Tuning a helical minibinder against YajD

The target was YajD, a putative HNH nuclease from Alphaproteobacteria; the sequence used may represent one domain of it.

Target sequence: MRKLCAAPGCEDVAAPGKARCPDHQDDQDRRRAARKAAAQATPHAAAARALYADPRWTAAARRFLERHPLCVDCGELGVVEPATDVDHVVPHKGDRQLFWDRSNWQPLCHRCHSRKTAREVWHAHRG

Starting binder, 70 residues: MTPKEEFEKALEEIRRIQKEVPDVDERIKRAADPIRRFEENVGDPDNEEYKDQLKYLREAIRFLEREKKQ

Predicted complex (target, then binder):
């Protein structure tokens, strides 16, 4: 199936299975990588990486999910979905007290967690 | 099978019922089977992990019931 590149003003054919021609797809990929790298370089992101690097985190998160095995967001919609991620209800932003506060943890499936994380990154860039 | 594996099997059966059975009342009725089998295979009323697992299988039923209110 052939379609034109989605970039404004471009008349080239989109790469197979992509929205853009190879040149503009490469540009989009570079822009995505740059945004990710910039987000990862913030002071909050560095502090957060240090907290997640703590070997106690993996063990504590696993124990939490064993005791809280259902995605709470899916459950609000009446859907039975296993939780795979521990989410911080209030974003910890590298704050150790919020990170380890068990009352600030909730069980989410990966899809719901990714969606919530994406909203939090968007809001952080606004402020 | 370990108790954790039995729990995961029961939960997956409930998820399959939710996907395959269009009628909400029939889903709830059928979901009793995997819970009963879990109780038969694992049941240990003095074990905290078992009690939590059973609680969450019953929570799954409450999720299915939530659909009836819509």
């Amino acid at each position: 199936m052939r379609k034109l590149c989605a970039a404004p003003g471009c008349e080239d054919v989109a790469a197979p299975g992509k929205a853009r021609c190879p040149d503009h797809q490469d540009d989009q990929d570079r822009r995505r990588a740059a945004r990710k790298a910039a987000a990862q370089a913030t002071p909050h992101a560095a502090a957060a990486r240090a907290l997640y690097a703590d070997p106690r985190w993996t063990a504590a998160a696993r124990r939490f999910l064993e005791r809280h095995p259902l995605c709470v967001d899916c459950g609000e919609l009446g859907v039975v979905e296993p939780a795979t991620d521990v989410d911080h209800v209030v974003p910890h932003k590298g704050d150790r007290q919020l990170f380890w506060d068990r009352s600030n943890w909730q069980p989410l499936c990966h899809r719901c967690h990714s969606r919530k994380t994406a909203r939090e990154v968007w809001h952080a860039h606004r402020g | 099978m370990t108790p954790k594996e039995e729990f995961e099997k029961a939960l997956e059966e409930i998820r399959r019922i939710q996907k395959e059975v269009p009628d909400v009342d029939e889903r709830i009725k059928r979901a009793a089977d995997p819970i009963r089998r879990f109780e038969e295979n694992v049941g240990d009323p003095d074990n905290e992990e078992y009690k939590d697992q059973l609680k969450y299988l019953r929570e799954a039923i409450r999720f299915l019931e939530r659909e009836k209110k819509q």

The site ran from target E66 to P82. It combined the exposed nonpolar side chains of P69, L70 and V80 with accessible backbone and the charged residues E66, R67, E76 and E81. The binder faced it with helices 1 and 3.

The structures and binding effects described here are plausible, but all were computed and none measured. Each mutant was built from, and compared with, the best design so far, called the reference. Target residues are labelled as such, and all others belong to the binder.

Mutant 1. Y56R+E59Q+F63L reduced predicted binding and left no reliable model of the complex. In the starting design, Y56 had hydrogen-bonded to the backbone of target R67 and lain against target H68 and P69. E59 and F63 had both touched target L70. Placing an arginine near target R67 may have been unfavorable, but the three changes could not be separated.

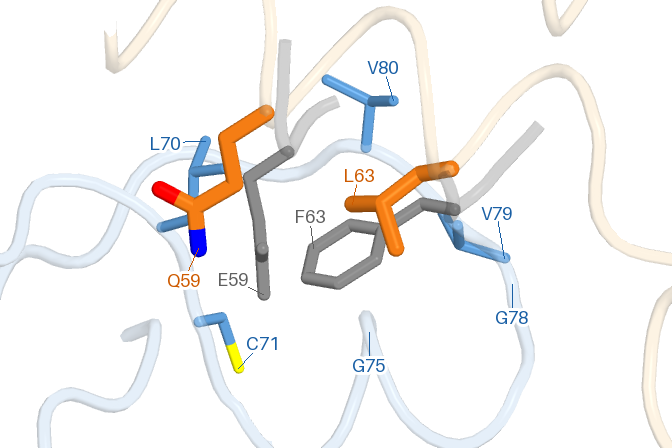
F63L and E59Q near target L70, G75 and V80, with old side chains in gray, new ones in orange and target residues in blue. These views use one predicted model apiece and draw its polar contacts as dashes; a bond that most other predictions lack is treated as absent in the text.

Mutant 2. With R15M+Q18V, predicted binding was greatly reduced, and the binder's position became uncertain. These helix 1 residues had supplied polar contacts: R15 formed a salt bridge with target E81, and both hydrogen-bonded to the backbone of target V80. Methionine and valine side chains can do neither, which probably explains the loss.

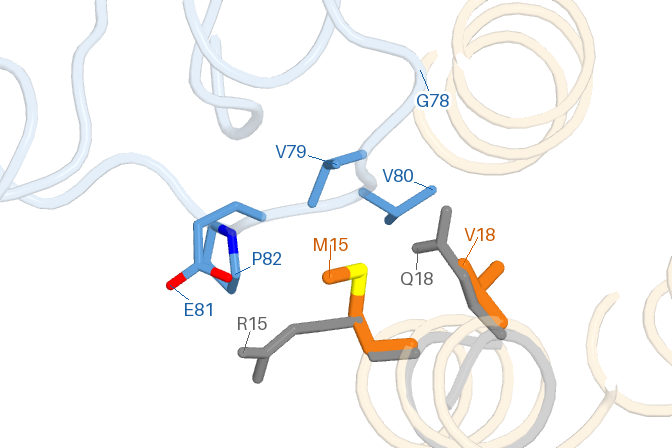
R15M and Q18V overlaid on the earlier design's pose, beside target V80, E81 and P82.

Mutant 3. Y56Q+E67L greatly improved predicted binding. Q56 gave up the tyrosine's hydrogen bond but kept contact with target P69. L67 settled against target G78, where the glutamate had made no lasting contact; a glycine leaves backbone exposed for a nonpolar side chain to cover. Q18 gained packing against target V80, although R15 lost its backbone hydrogen bond and Q18 and F63 lost touch with target G78. Either change could have driven the gain, and both entered the reference.

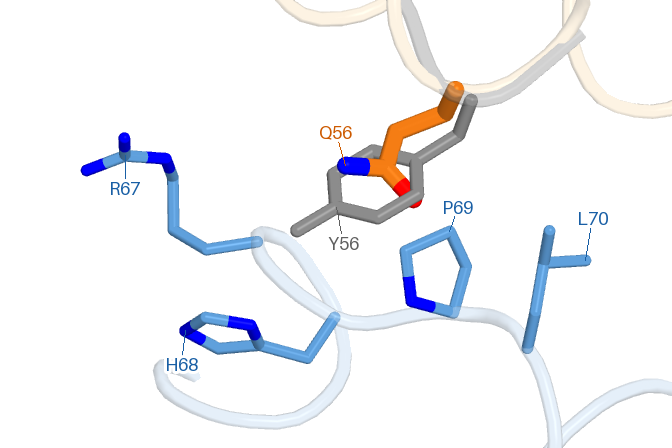
Y56Q beside target R67, H68, P69 and L70.

Mutant 4. Predicted binding improved with K4R+K29R+D52L. R4 rested against target E66, which the lysine had only grazed. L52 replaced a salt bridge to target R67 with packing, plausibly because an arginine's long stem offers nonpolar surface. Position 29, in helix 2, had no stable contact before or after. All three changes were carried forward.

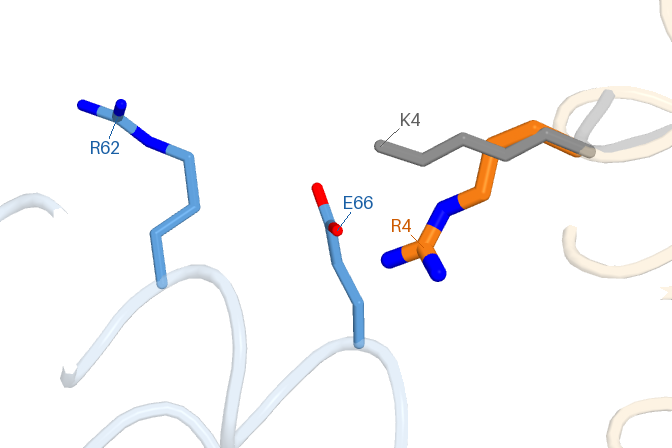
K4R near target R62 and E66.

Mutant 5. F7Y+R66Y+L67M sharply reduced predicted binding, and no dependable pose emerged. F7 had covered target P69, R66 had hydrogen-bonded to the backbone of target G75, and L67 had covered target G78. Tyrosine may have been a poor substitute for arginine's flexible hydrogen-bond donor, though the other changes could also have contributed.

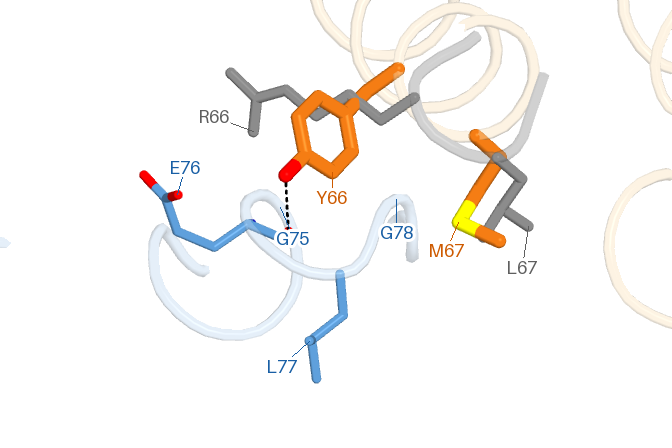
R66Y and L67M beside target G75, E76, L77 and G78.

Mutant 6. For Q56F+E59Y+F63Y, predicted binding was much reduced, with no trustworthy placement of the binder. The original residues lined helix 3, facing target P69, L70, G75 and V80. Every replacement was larger and aromatic, so crowding along this face was a reasonable suspicion.

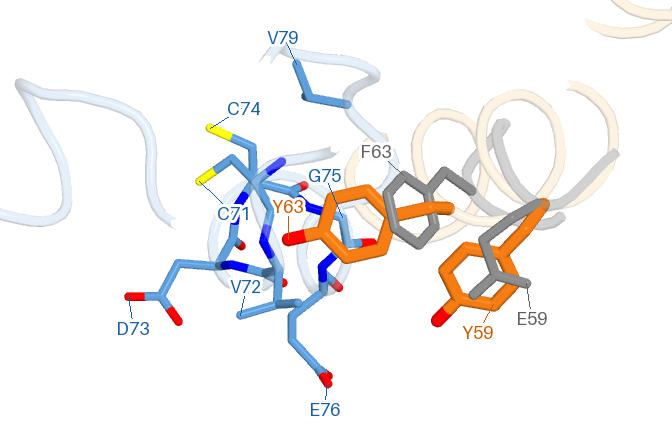
F63Y and E59Y superimposed on the earlier design's pose, near target C71 to E76 and V79.

Mutant 7. E59Y+A60V+L64G also brought a large reduction in predicted binding and an unresolved pose. A60 and L64 had both pressed against target V80, and E59 against target L70. Valine added branching at a probably tight spot, while glycine removed a packing side chain and tends to destabilize helices.

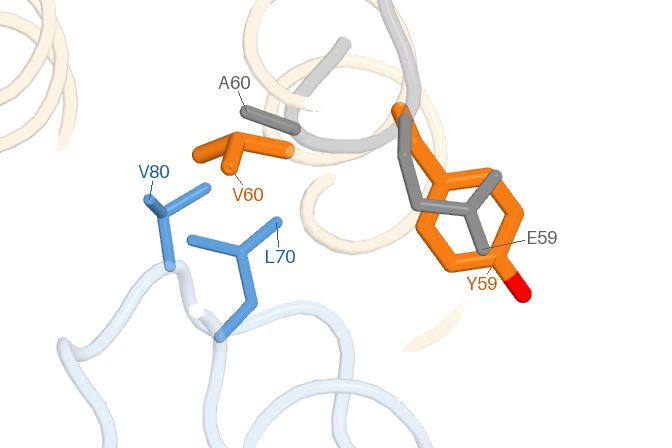
E59Y and A60V placed on the earlier design's pose, with target L70 and V80.

Mutant 8. Q18L+L52Q+F63V strongly reduced predicted binding, and the complex could not be modelled with confidence. Leucine could not reproduce Q18's hydrogen bond to the backbone of target V80. The other changes put a polar group where L52 had met target R67 and shortened the side chain that had spanned target L70, G75 and V80.

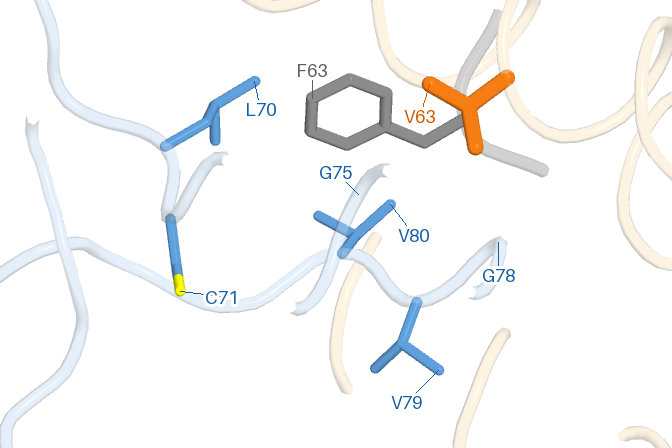
F63V overlaid on the earlier design's pose, near target L70, G75 and V80.

Mutant 9. Predicted binding was greatly reduced by L52K+A60S, again without a reliable pose. Lysine brought a positive charge to the position next to target R67, where repulsion would be expected. Serine introduced a hydroxyl where alanine's methyl group had met the nonpolar side chain of target V80. Either mismatch could have been responsible.

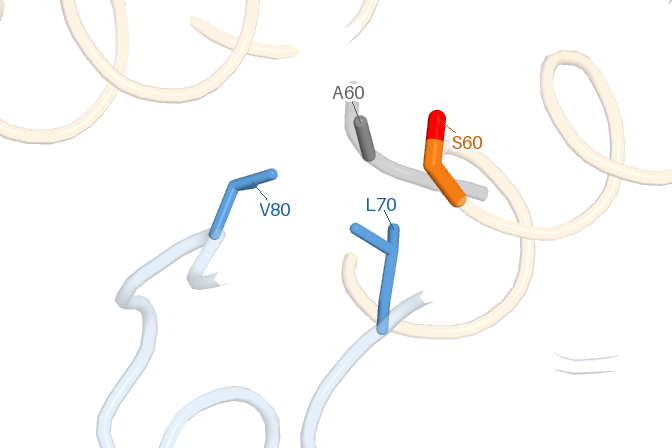
A60S beside target L70 and V80.

Mutant 10. Q18D+P34V+F63W reduced predicted binding by a wide margin and left the binding mode unclear. Aspartate is shorter than glutamine and normally cannot donate a side-chain hydrogen bond, so it likely failed to replace Q18 at target V80. Tryptophan added bulk near target G75. P34 had no regular target contact, though replacing it might have affected helix 2.

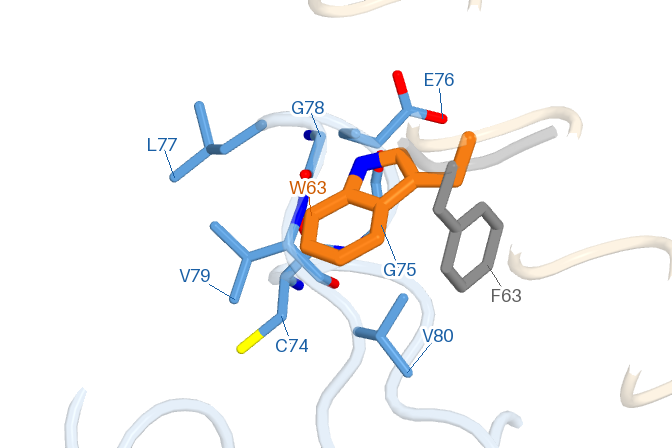
F63W superimposed on the earlier design's pose, alongside target C74 to V80.

Mutant 11. With Q18L+L67E, predicted binding was markedly reduced and no convincing pose remained. Position 18 lost the amide that had bonded to target V80, and the leucine covering target G78 reverted to glutamate. The result fitted a role for both contacts without isolating either.

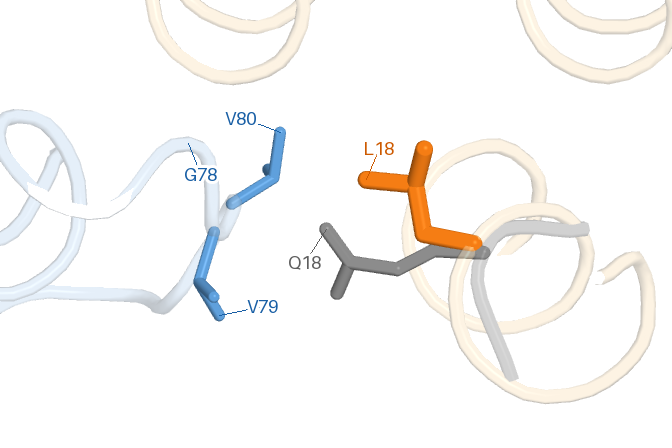
Q18L placed on the earlier design's pose, beside target G78, V79 and V80.

Mutant 12. E8L+R27K+Q56N improved predicted binding. N56 stayed against target P69 and added a hydrogen bond to the backbone of target R67, while nearby Q53 gained one to the backbone of target E66. The shorter amide may have suited this gap better. Positions 8 and 27 made no persistent contact with the target, but indirect effects could not be excluded. All three changes joined the reference.

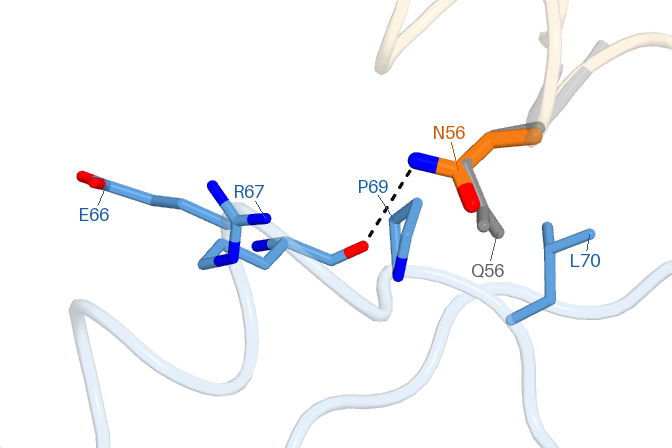
Q56N near target E66, R67, P69 and L70.

Mutant 13. D23S+F63N left predicted binding essentially unchanged. N63 still touched target G75 but no longer reached target L70 or V80, and R66 lost a salt bridge with target E76. Loop position 23 stayed out of the interface. The contacts did not explain this tolerance, which cautioned against blaming earlier losses on removal of the F63 ring. The reference was retained.

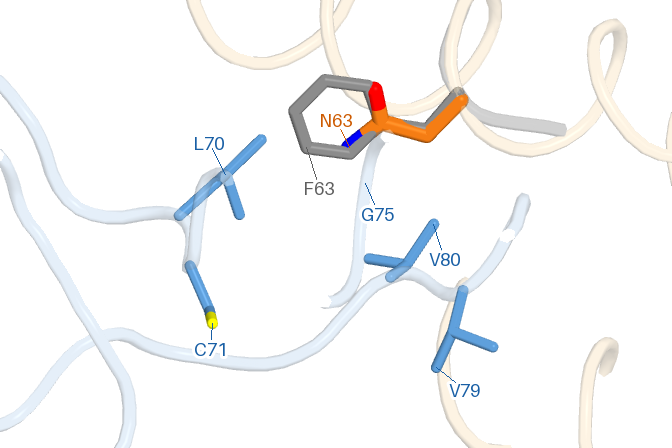
F63N near target L70, G75 and V80.

Mutant 14. L11Y+Q18W+N56Y greatly reduced predicted binding, leaving the binder without a well-defined position. Large rings replaced L11, which had met target L70, and the two amides bonded to target R67 and V80. Tyrosine had fitted at position 56 in the starting design, so the new bulk on helix 1 may have mattered more.

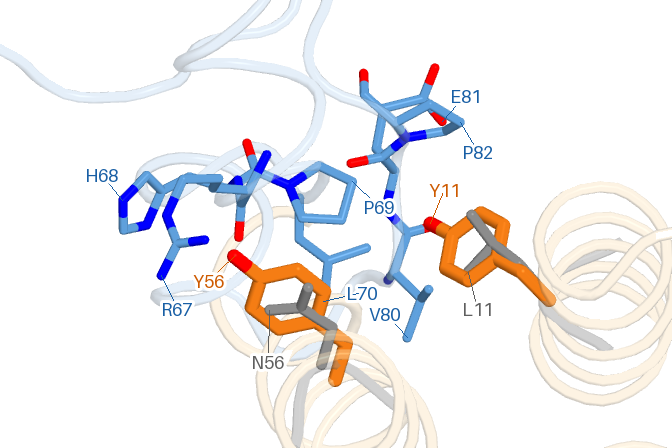
N56Y and L11Y overlaid on the earlier design's pose, near target R67 to L70 and V80 to P82.

Mutant 15. Predicted binding was heavily reduced by Q18T+A60L+L64F, and the modelled pose was unreliable. All three positions had surrounded target V80. Threonine was probably too short to make glutamine's hydrogen bond, while leucine and phenylalanine may have overfilled the space around the valine.

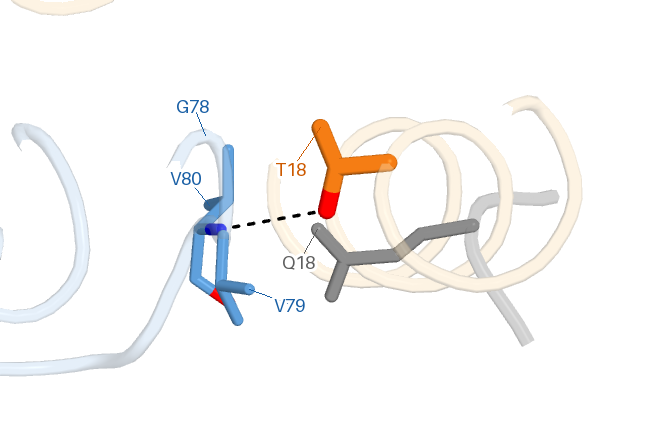
Q18T beside target G78, V79 and V80.

Mutant 16. F7Y+L64I reduced predicted binding. Y7 only brushed target P69, which phenylalanine had packed against. I64 kept its contact with target V80 and R15 gained one, but I14 lost its own, and Q53 no longer hydrogen-bonded to target E66. Even these conservative changes appeared to shift the fit.

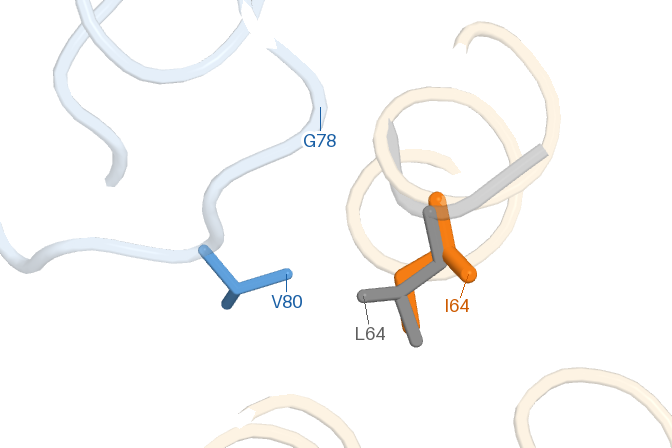
L64I near target G78 and V80.

Mutant 17. With R4P+E59I, predicted binding was about unchanged. Proline gave up R4's packing and salt bridge with target E66, and F63 slipped off target V80. I59 touched target L70 as glutamate had, suggesting that this contact needed no charge. Either both changes were mild or their effects cancelled, and neither was kept.

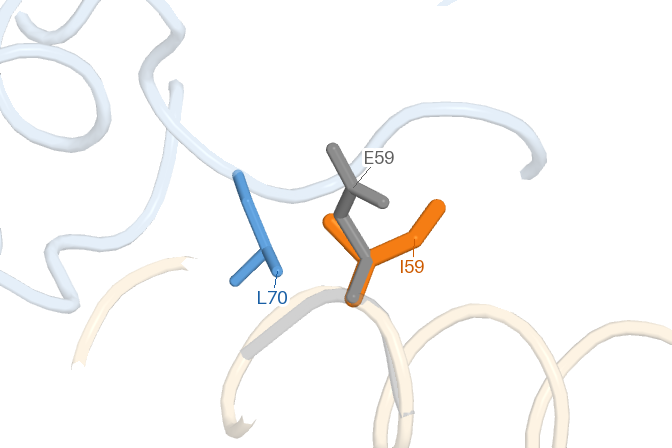
E59I beside target L70.

Mutant 18. Q18Y+A60T+F63V greatly reduced predicted binding. Y18 and T60 both touched target V80, but position 18 lost its backbone hydrogen bond, and V63 reached only target G75. I14 and L64 also lost contact with target V80, as did E59 with target L70. The larger residues at positions 18 and 60 may have held the helices away from the surface.

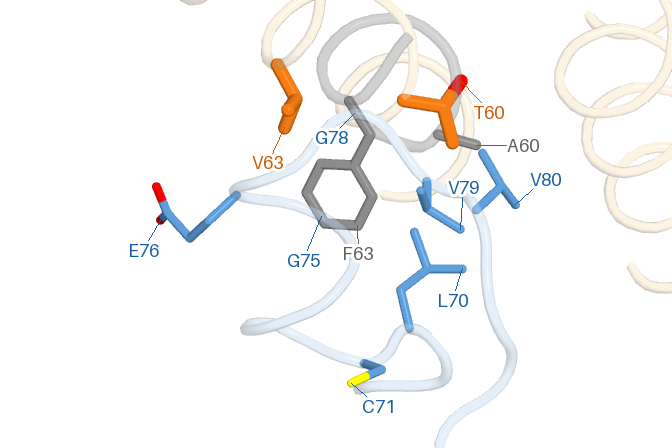
F63V and A60T near target L70, G75 and V80.

The best design overall was mutant 12, carrying K4R+E8L+R27K+K29R+D52L+Y56N+E67L. Its predicted binding was greatly improved over the start, and its interface was modelled with confidence.

Final sequence: MTPREEFLKALEEIRRIQKEVPDVDEKIRRAADPIRRFEENVGDPDNEEYKLQLKNLREAIRFLERLKKQ

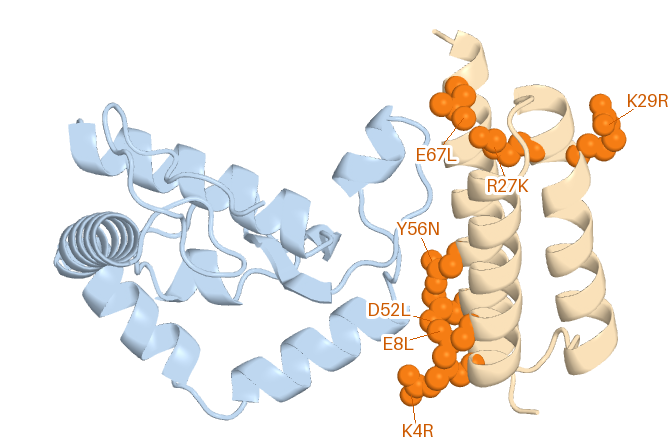
The final complex, with the target in pale blue, the binder in pale orange and side chains that differ from the start as orange spheres.

The predictions favored a close, mostly nonpolar fit around target V80, formed by I14, a small A60 and L64, with Q18 supplying a hydrogen bond to the target backbone. Every mutant that altered position 18 or 60 had greatly reduced predicted binding, although neither position was ever changed alone. F7 and L11 extended the nonpolar surface over target P69 and L70.

Toward the edges, the predictions favored leucine at position 52 against target R67, leucine at position 67 over target G78, and a compact amide at position 56 to reach the backbone of target R67. R15 and R66 paired with target E81 and E76. Positions 4, 59 and 63 appeared more forgiving, accepting proline, isoleucine and asparagine respectively in the combinations tried.

On this evidence, the features to avoid were extra aromatic bulk on the contact faces, a larger or polar residue at position 60, positive charge facing target R67, and loss of the glutamine at position 18.